Biochemist: The target is a post-transcriptional regulator from Vagococcus, with this sequence: MTNKLKWREAFLLRHSLKRKLKEFHRAGYLNVVETEMWDYLIEKKWKSSSDKTITEYKNDIKNIVINDFFDYQQLKAQVKNVDSFDFGDIQDLL

The starting antibody Fv is: VH: EVQLVESGGNLVQPGGSLRLSCEVSGFSISRYAMSWVRQAPGQGLEWLSIINPYGDIHYAESVKDRFTISRPDSKNTLYLQMNSLRAEDTGTYFCARTPFFPLEEGIVWGQGTTVTVSS VL: DIQMTQSPSSLSASVGDRVTITCQASQDILDALNWYQQKPGKAPKLLIYGASSLHTGVSSKFSGSGSGTHFTLTISSLQPEDIATYYCQQFLDPPLSFGGGTKVEIK

Co-folded model of the target and the binder:
């Protein structure tokens, strides 16, 4: 079972994501971009969840831990170097 | 560099079928929402269909049940299958990368392909 | 479904004039609105996204404002290269409807 983030839900979360990204940048992680945070949230936090409210999604964004984020980025880089499946299928690793 | 190139536009009789293709480069089609938009000669823009990165699909009521959007796995190509074509389907068809996530960049357009439905 | 009503449908103004185009949504769309410019025979080009954010490479003479149901596009000083049809589009909920367009001409 995979979480299917609906069109409206993704748009409603945009300000929460921008706020969290600014938090990372203020902490010195200037190279982190929005799409990397989305990929992390989708693949690591939301892939196996079925039902969430907008408030629950916003809390997940607010509660991103930077070490967990970078652990995911390292795993993603290892999968790319092993030349495995399309990155869109990274779900198999989580 | 991001590019979207539509093809498959042609002259077709009413009731006929046509498949449009949109080949993309510079990005992975699976990570973005992709849409079809058309414009009848001398008319405004009409949104037709969208598929998001998770396979959620929506259609305009005017084409629902006649048109099918798809993007098979590793081809980096968006398709629009058009069946039961009518004269009012005549126009230029654009594929577009449409914002689904709160990305900085907005919509990116192809150049369009022309469909003519007449007897 | 969300209806987008754009006005005026056409306008004619002098070089250097300030031009304002409006879009009205049939229900609250937050700031989920884009503005496009389309010149004859060409694909549309993005000007403004998210109601007020200027797209990369677009002249700052274009500005967008509004939220909820009422939105405006402003051209601060109309020039011959700005002759085009302008469209708004909401992207909060499918169908991602467009406004009817505003044709801008020079007197």
């Amino acid at each position: 079972m995979t979480n299917k983030l609906k069109w409206r839900e993704a748009f409603l979360l945009r300000h929460s994501l921008k706020r969290k990204l600014k938090e990372f940048h203020r902490a010195g992680y200037l190279n982190v971009v929005e799409t990397e945070m989305w990929d992390y949230l989708i693949e690591k936090k939301w892939k196996s969840s079925s039902d969430k409210t907008i408030t629950e999604y916003k809390n997940d964004i607010k509660n991103i831990v930077i070490n967990d984020f970078f652990d995911y980025q390292q795993l993603k880089a290892q999968v790319k170097n092993v030349d495995s499946f399309d990155f869109g299928d990274i779900q198999d690793l989580l | 560099e991001v590019q979207l190139v539509e093809s498959g536009g042609n002259l077709v009789q009413p009731g006929g079928s046509l498949r449009l293709s949109c080949e993309v480069s510079g990005f992975s089609i699976s990570r973005y929402a992709m849409s079809w938009v058309r414009q009848a000669p001398g008319q405004g823009l009409e949104w037709l269909s969208i598929i998001n990165p998770y396979g959620d699909i929506h259609y305009a009521e005017s084409v629902k049940d006649r048109f099918t959007i798809s993007r098979p796995d590793s081809k980096n190509t968006l398709y629009l299958q058009m069946n039961s074509l009518r004269a009012e389907d005549t126009g230029t068809y654009f594929c577009a990368r449409t914002p689904f996530f709160p990305l900085e960049e907005g919509i990116v357009w192809g150049q369009g392909t022309t469909v003519t439905v007449s007897s | 479904d969300i209806q987008m009503t754009q006005s005026p449908s056409s306008l004619s103004a002098s070089v250097g004039d300030r031009v304002t185009i409006t879009c009205q949504a049939s229900q609250d769309i937050l700031d989920a609105l884009n503005w496009y410019q389309q010149k004859p025979g060409k694909a549309p080009k993005l000007l403004i996204y998210g109601a007020s954010s200027l797209h990369t490479g677009v002249s700052s003479k274009f500005s967008g404002s509004g939220s909820g149901t009422h939105f405006t596009l402003t051209i601060s000083s109309l020039q011959p290269e700005d002759i085009a049809t302008y469209y708004c589009q909401q992207f909060l909920d499918p169908p991602l409807s467009f406004g009817g367009g505003t044709k801008v001409e020079i007197k």

Structural biologist: Every structure and outcome here is a computed prediction, and none has been confirmed by experiment.

Biochemist: Numbering sequentially along each chain, the first trial combines heavy F100M in CDR-H3, light A32Y in CDR-L1, and light F91I and P94W in CDR-L3. What happens?

Structural biologist: It scores below the starting design, which remains the baseline. Originally, heavy F100 rests against target W7 and A10, light P94 against target W7, and light A32 and F91 against target F11. The variant cannot be placed reliably on the target, and no single swap can be blamed.

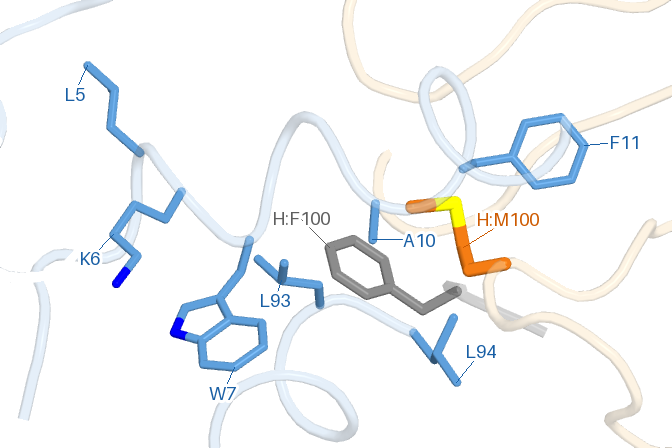
Heavy F100M near target W7, A10 and F11, with the old side chain gray, the new one orange and target residues blue. Only one of the repeated predictions is pictured each time, with dashes for its possible hydrogen bonds; the text goes by what most predictions agree on, which may be fewer bonds.

Biochemist: What about light A32W alone?

Structural biologist: That also scores below the baseline. The small alanine sits against target F11, and I suspect there is too little room for tryptophan, though the new pose is too uncertain to show it.

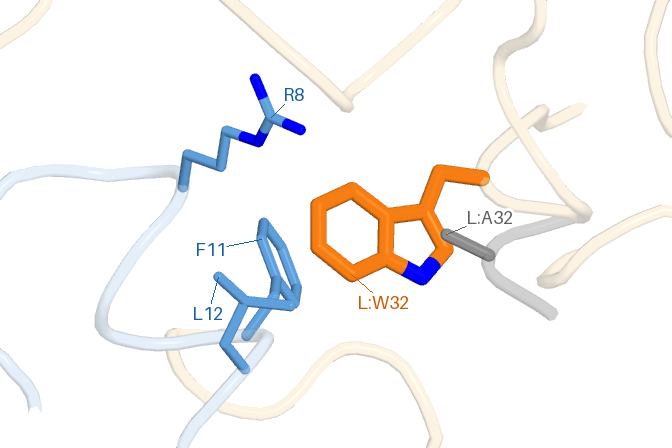
Light A32W beside target R8, F11 and L12.

Biochemist: And heavy S30K, in CDR-H1?

Structural biologist: It scores level with the baseline, so serine stays. Neither side chain keeps a consistent contact with the target, which probably leaves the added charge with nothing to do.

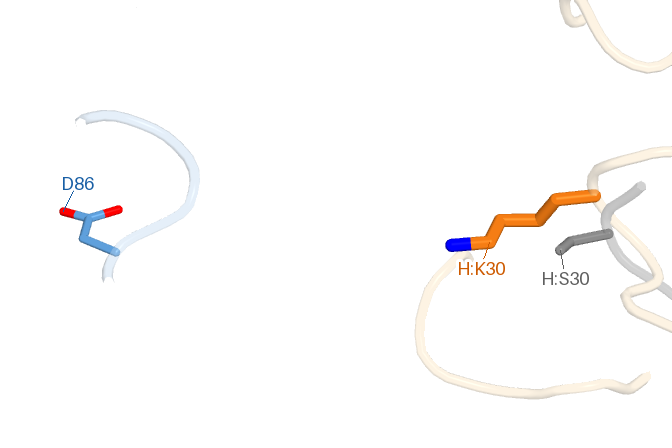
Heavy S30K, shown with target D86.

Biochemist: How does light L92E, in CDR-L3, fare?

Structural biologist: The trial scores below the baseline. Leucine lies against target R8 and F11. Glutamate could in principle pair with that arginine, but no dependable pose emerges. Losing a nonpolar partner for target F11 may be the cost.

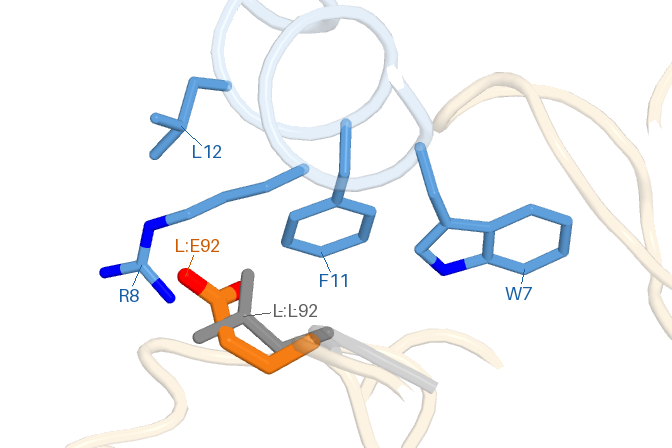
Light L92E laid onto the earlier design's pose, near target R8 and F11.

Biochemist: What does heavy F101P do in CDR-H3?

Structural biologist: It scores above the baseline and takes its place. Phenylalanine leans on target W38, whereas proline meets target W7, A10 and F11. Heavy Y54 gains a hydrogen bond to target D39 and contact with target E43, and heavy E104 reaches target F11. Meanwhile, heavy A33 leaves target W7, and light D93 loses its salt bridge to target R8. Proline restricts the backbone, so it may shape the loop to suit this nonpolar patch.

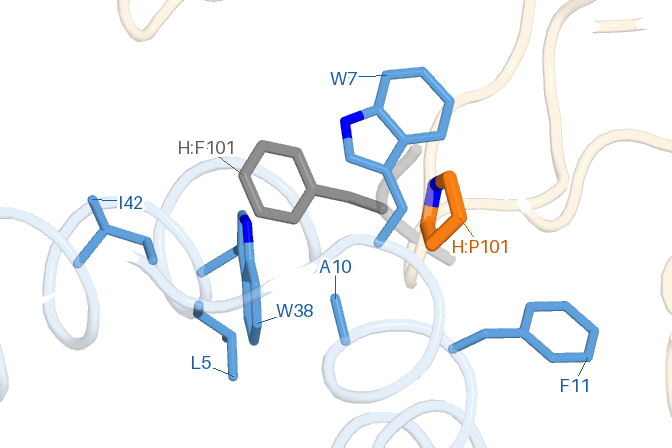
Heavy F101P among target W7, A10, F11 and W38.

Biochemist: On that baseline come heavy N52D and D56K in CDR-H2, with heavy F100Y and L103N in CDR-H3. What is the result?

Structural biologist: Together they score far above it, and all four enter the new baseline. Heavy N52 and D56 only graze target W7. Their replacements both hydrogen-bond to target N3, the lysine through that loop residue's backbone. Heavy position 100 moves from target W7 to target A10, W38 and I42, and heavy 103 from target E34 and T35 to target F11.

Elsewhere, heavy R31 forms a salt bridge with target D39, heavy A33 returns to target W7, and heavy Y54 reaches target N3. Heavy P101 gives up target W7 and F11, and heavy P102 leaves target R14. Engaging the target's N-terminal loop alongside its helices may explain the gain, but the credit belongs to the group.

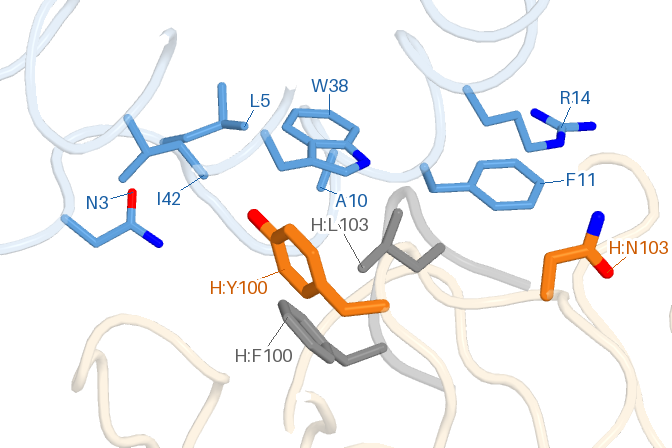
Heavy F100Y and L103N with target A10, F11, W38 and I42.

Biochemist: Next are heavy Y100W, N103R and E104T, plus light L96S in CDR-L3. Where do they land?

Structural biologist: Below the baseline. Heavy W100 keeps target I42 but trades target A10 and W38 for W7. Heavy R103 leaves target F11 and merely brushes target E34, while light S96 touches target W7 as leucine does. Replacing heavy E104 removes a salt bridge to target K18, though also a possible repulsion from target E34. The losses seem to outweigh new contacts elsewhere, but I cannot separate the swaps.

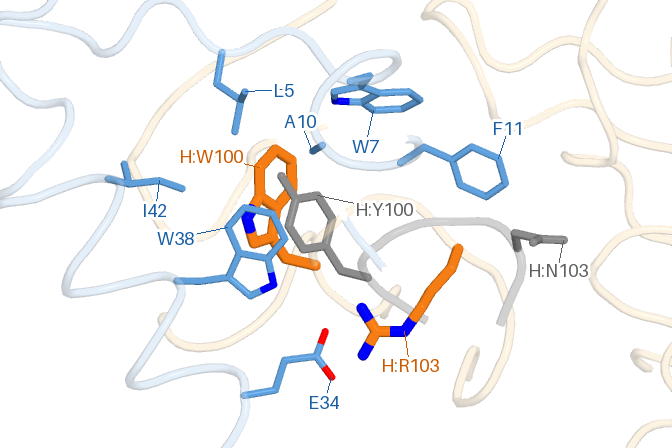
Heavy Y100W and N103R near target W7, E34, W38 and I42.

Biochemist: What about heavy K56N by itself?

Structural biologist: The two designs score about the same, and lysine stays. Asparagine still lies against target N3, and its hydrogen bond goes to the backbone of target L5 instead. A positive charge therefore looks unnecessary here. The bond from heavy D52 to target N3 also disappears without evident cost.

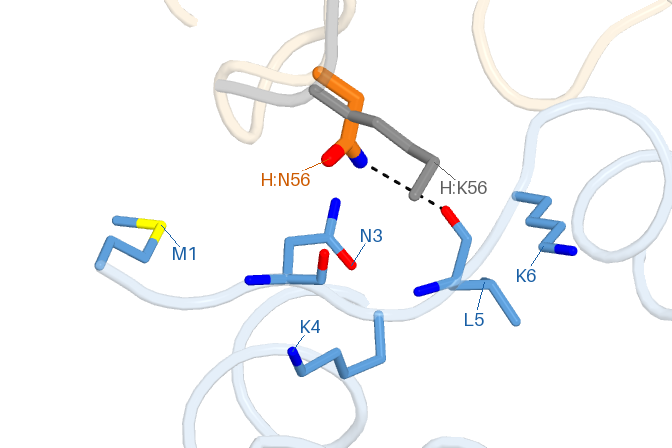
Heavy K56N beside target N3, K4 and L5.

Biochemist: And heavy Y54I, in the same loop?

Structural biologist: This one scores far below the baseline. Tyrosine spans target N3, W38, D39, I42 and E43, and hydrogen-bonds to both the side chain and backbone of target D39. Isoleucine retains only target N3 and I42. It has neither the broad ring nor the hydroxyl, and both probably matter.

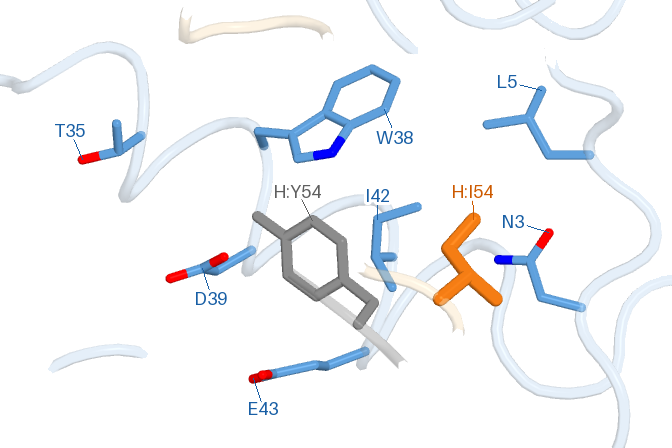
Heavy Y54I among target N3, W38, D39, I42 and E43.

Biochemist: How does heavy R31P, in CDR-H1, compare?

Structural biologist: Proline scores below the baseline. Arginine's salt bridge to target D39 is gone, and the new residue makes no lasting contact. Heavy Y54 also stops packing against target D39. The missing charge pair is a likely cause, although proline could also disturb the loop.

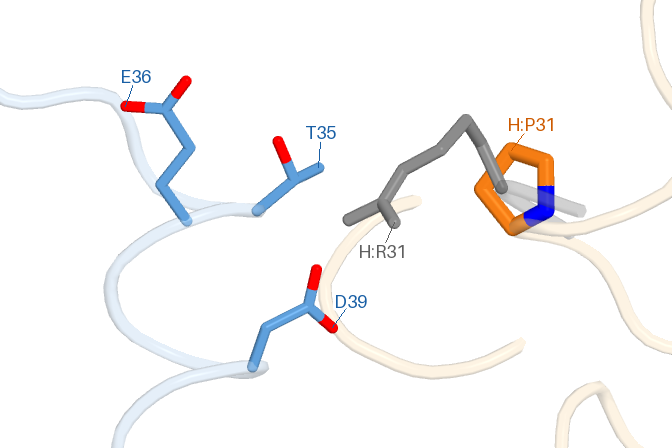
Heavy R31P with target T35, E36 and D39.

Biochemist: Suppose heavy K56D and H58S in CDR-H2 come with heavy P101F and N103L?

Structural biologist: That combination scores far below the baseline. In the baseline, heavy K56 bonds to target N3, heavy H58 skims target W7, heavy P101 fits against target A10, R14 and W38, and heavy N103 meets target F11. Three of the swaps restore starting residues, but the variant has no trustworthy placement, so I cannot say which contacts fail.

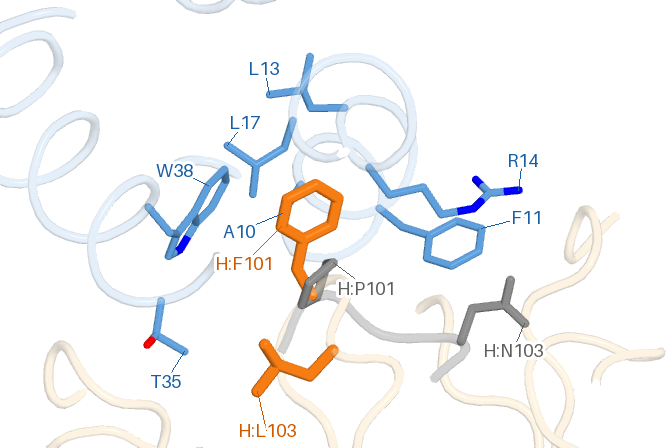
Heavy P101F and N103L near target A10, F11, R14 and W38.

Biochemist: What happens with heavy R31S?

Structural biologist: It scores below the baseline. Serine finds no stable partner, and the salt bridge to target D39 is lost again. Since serine lacks proline's backbone constraint, the two trials together point to arginine's charge and reach.

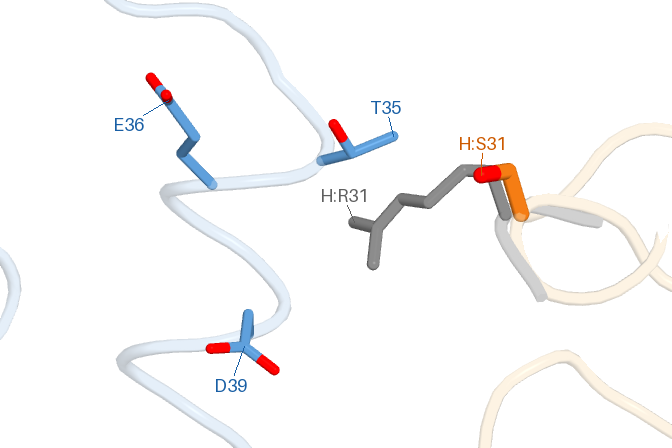
Heavy R31S beside target T35, E36 and D39.

Biochemist: And heavy P101F on its own?

Structural biologist: The swap scores far below the baseline. Phenylalanine keeps target R14 and W38 but exchanges target A10 for T35. Its loop neighbours gain contacts with target R14, yet heavy Y54 loses target N3 and E43. Proline is now favored in two backgrounds, perhaps because its compact, rigid ring helps CDR-H2 settle as well.

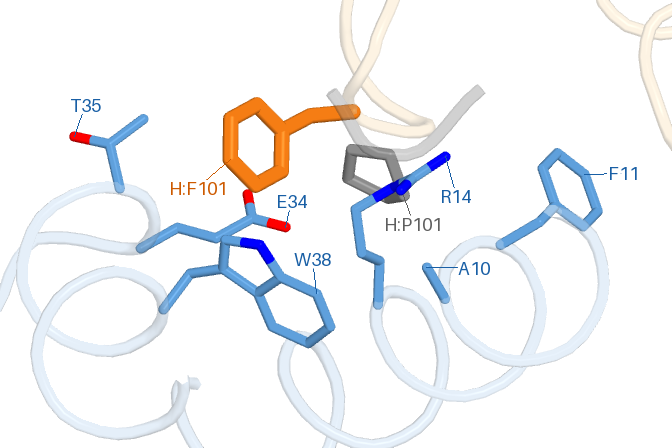
Heavy P101F among target A10, R14, T35 and W38.

Biochemist: How does light L92R turn out?

Structural biologist: Far below the baseline. Leucine's packing against target R8 and F11 gives way to a positive charge near target R8, which should repel it. Glutamate also does poorly here, so the position seems to need an uncharged packing surface.

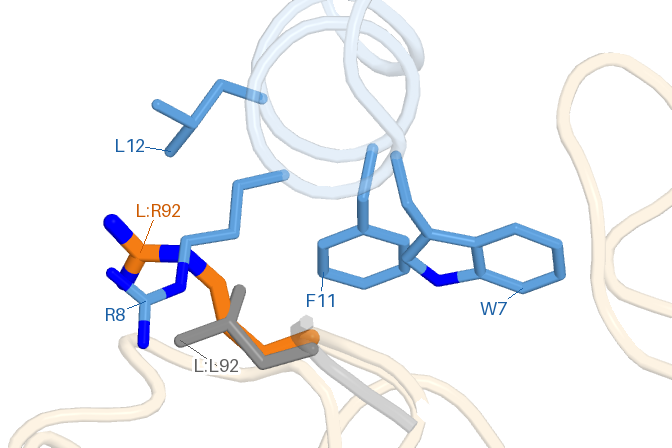
Light L92R with target W7, R8 and F11.

Biochemist: What comes of heavy N103G together with light A32P, L92Y and L96Q?

Structural biologist: They score on a par with the baseline and are not carried forward. Light P32 still meets target F11, light Y92 covers target R8 and F11, and light Q96 stays against target W7. Heavy G103 hardly reaches target F11, and light F91 loses it. Most of the packing survives, which may explain the tolerance, although individual effects could cancel.

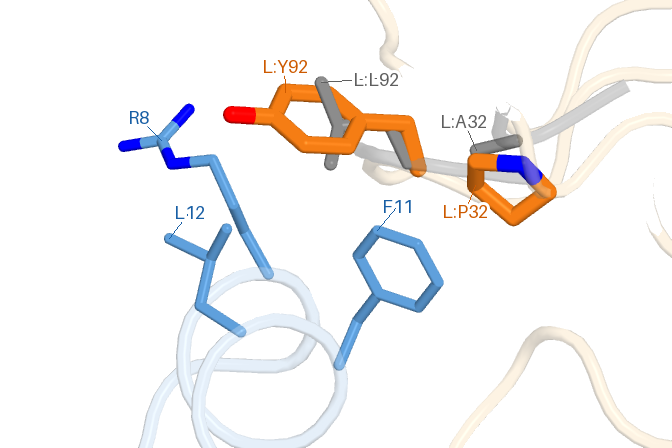
Light L92Y and A32P beside target R8, F11 and L12.

Biochemist: And heavy P102I, in CDR-H3?

Structural biologist: Isoleucine scores below the baseline. Proline nestles against target W7 and F11, while its replacement contacts target R14, L17 and W38. Heavy Y54 also loses target N3. Apparently the new contacts do not make up for leaving the aromatic pair.

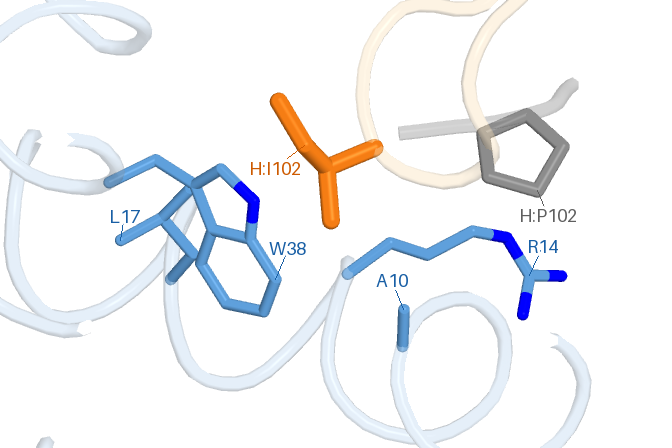
Heavy P102I near target R14, L17 and W38, with the old binder laid onto the new pose.

Biochemist: What about heavy D52G, K56M and P102A with light P94S?

Structural biologist: That trial scores far below the baseline. Heavy positions 52 and 56 both lose their hydrogen bonds to target N3, with methionine turning to target W7. Heavy A102 leaves target W7 and F11 for a faint touch on target R14, and light S94 only grazes target W7. Target D39 loses its salt bridge with heavy R31 and a hydrogen bond from heavy Y54. The damage is too widespread to assign to one swap.

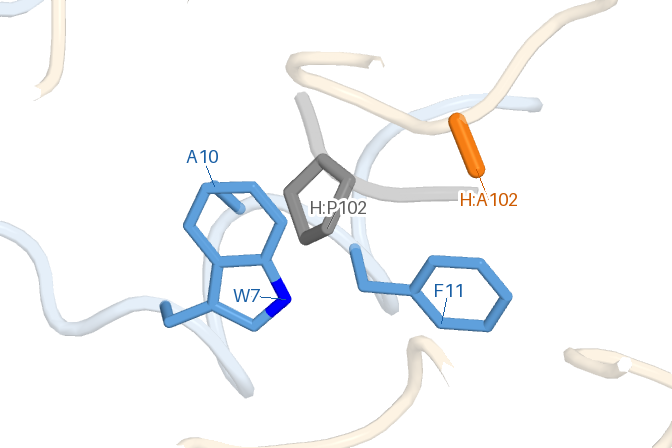
Heavy P102A with target W7, A10 and F11.

Biochemist: How does light F91W do?

Structural biologist: It scores roughly even with the baseline, so phenylalanine remains. Both residues hydrogen-bond to target W7 through their own backbone, while the ring's contact shifts from target F11 to W7. One aromatic contact plausibly substitutes for the other.

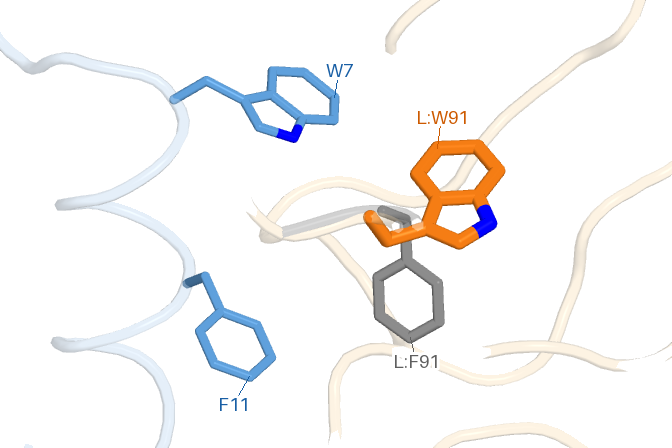
Light F91W beside target W7 and F11.

Biochemist: Which design is best overall?

Structural biologist: The one carrying heavy N52D, D56K, F100Y, F101P and L103N, with the light chain unchanged. It scores far above the start, and its interface is predicted with moderate confidence. Its sequence is: VH: EVQLVESGGNLVQPGGSLRLSCEVSGFSISRYAMSWVRQAPGQGLEWLSIIDPYGKIHYAESVKDRFTISRPDSKNTLYLQMNSLRAEDTGTYFCARTPYPPNEEGIVWGQGTTVTVSS VL: DIQMTQSPSSLSASVGDRVTITCQASQDILDALNWYQQKPGKAPKLLIYGASSLHTGVSSKFSGSGSGTHFTLTISSLQPEDIATYYCQQFLDPPLSFGGGTKVEIK

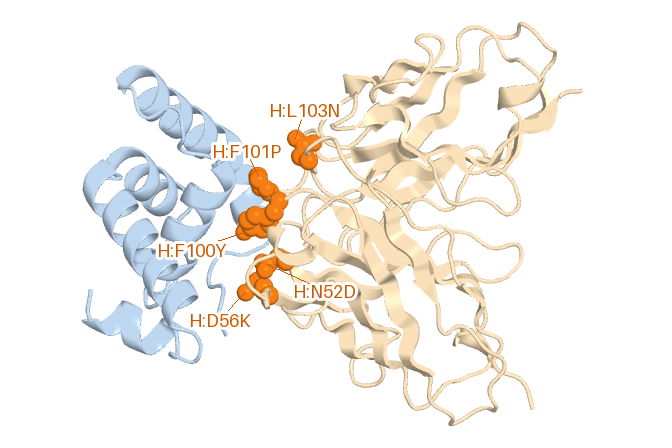
The whole final complex, with the target pale blue, the binder pale orange and side chains that differ from the start as orange spheres.

Biochemist: So what does this target want from a binder?

Structural biologist: The predictions favor close, largely nonpolar packing around target W7 and F11. That means proline at heavy 102, a small residue at light 32, and an uncharged packing residue such as leucine at light 92. Either phenylalanine or tryptophan serves at light 91. Around target A10 and W38, they favor proline at heavy 101, alongside a tyrosine at heavy 100 whose support comes only from grouped swaps.

At target D39, they favor tyrosine at heavy 54 for packing and hydrogen bonds, and arginine at heavy 31 for a salt bridge. A hydrogen-bond donor at heavy 56, lysine or asparagine, suits the backbone of the target's N-terminal loop. The modelled interface also pairs light D31, light D93 and heavy E104 with target R14, R8 and K18 respectively, though no trial isolates those salt bridges.

For predicted binding, avoid a bulky ring at light 32 or heavy 101, either charge at light 92, and swaps that give up the contacts of heavy R31, Y54 or P102.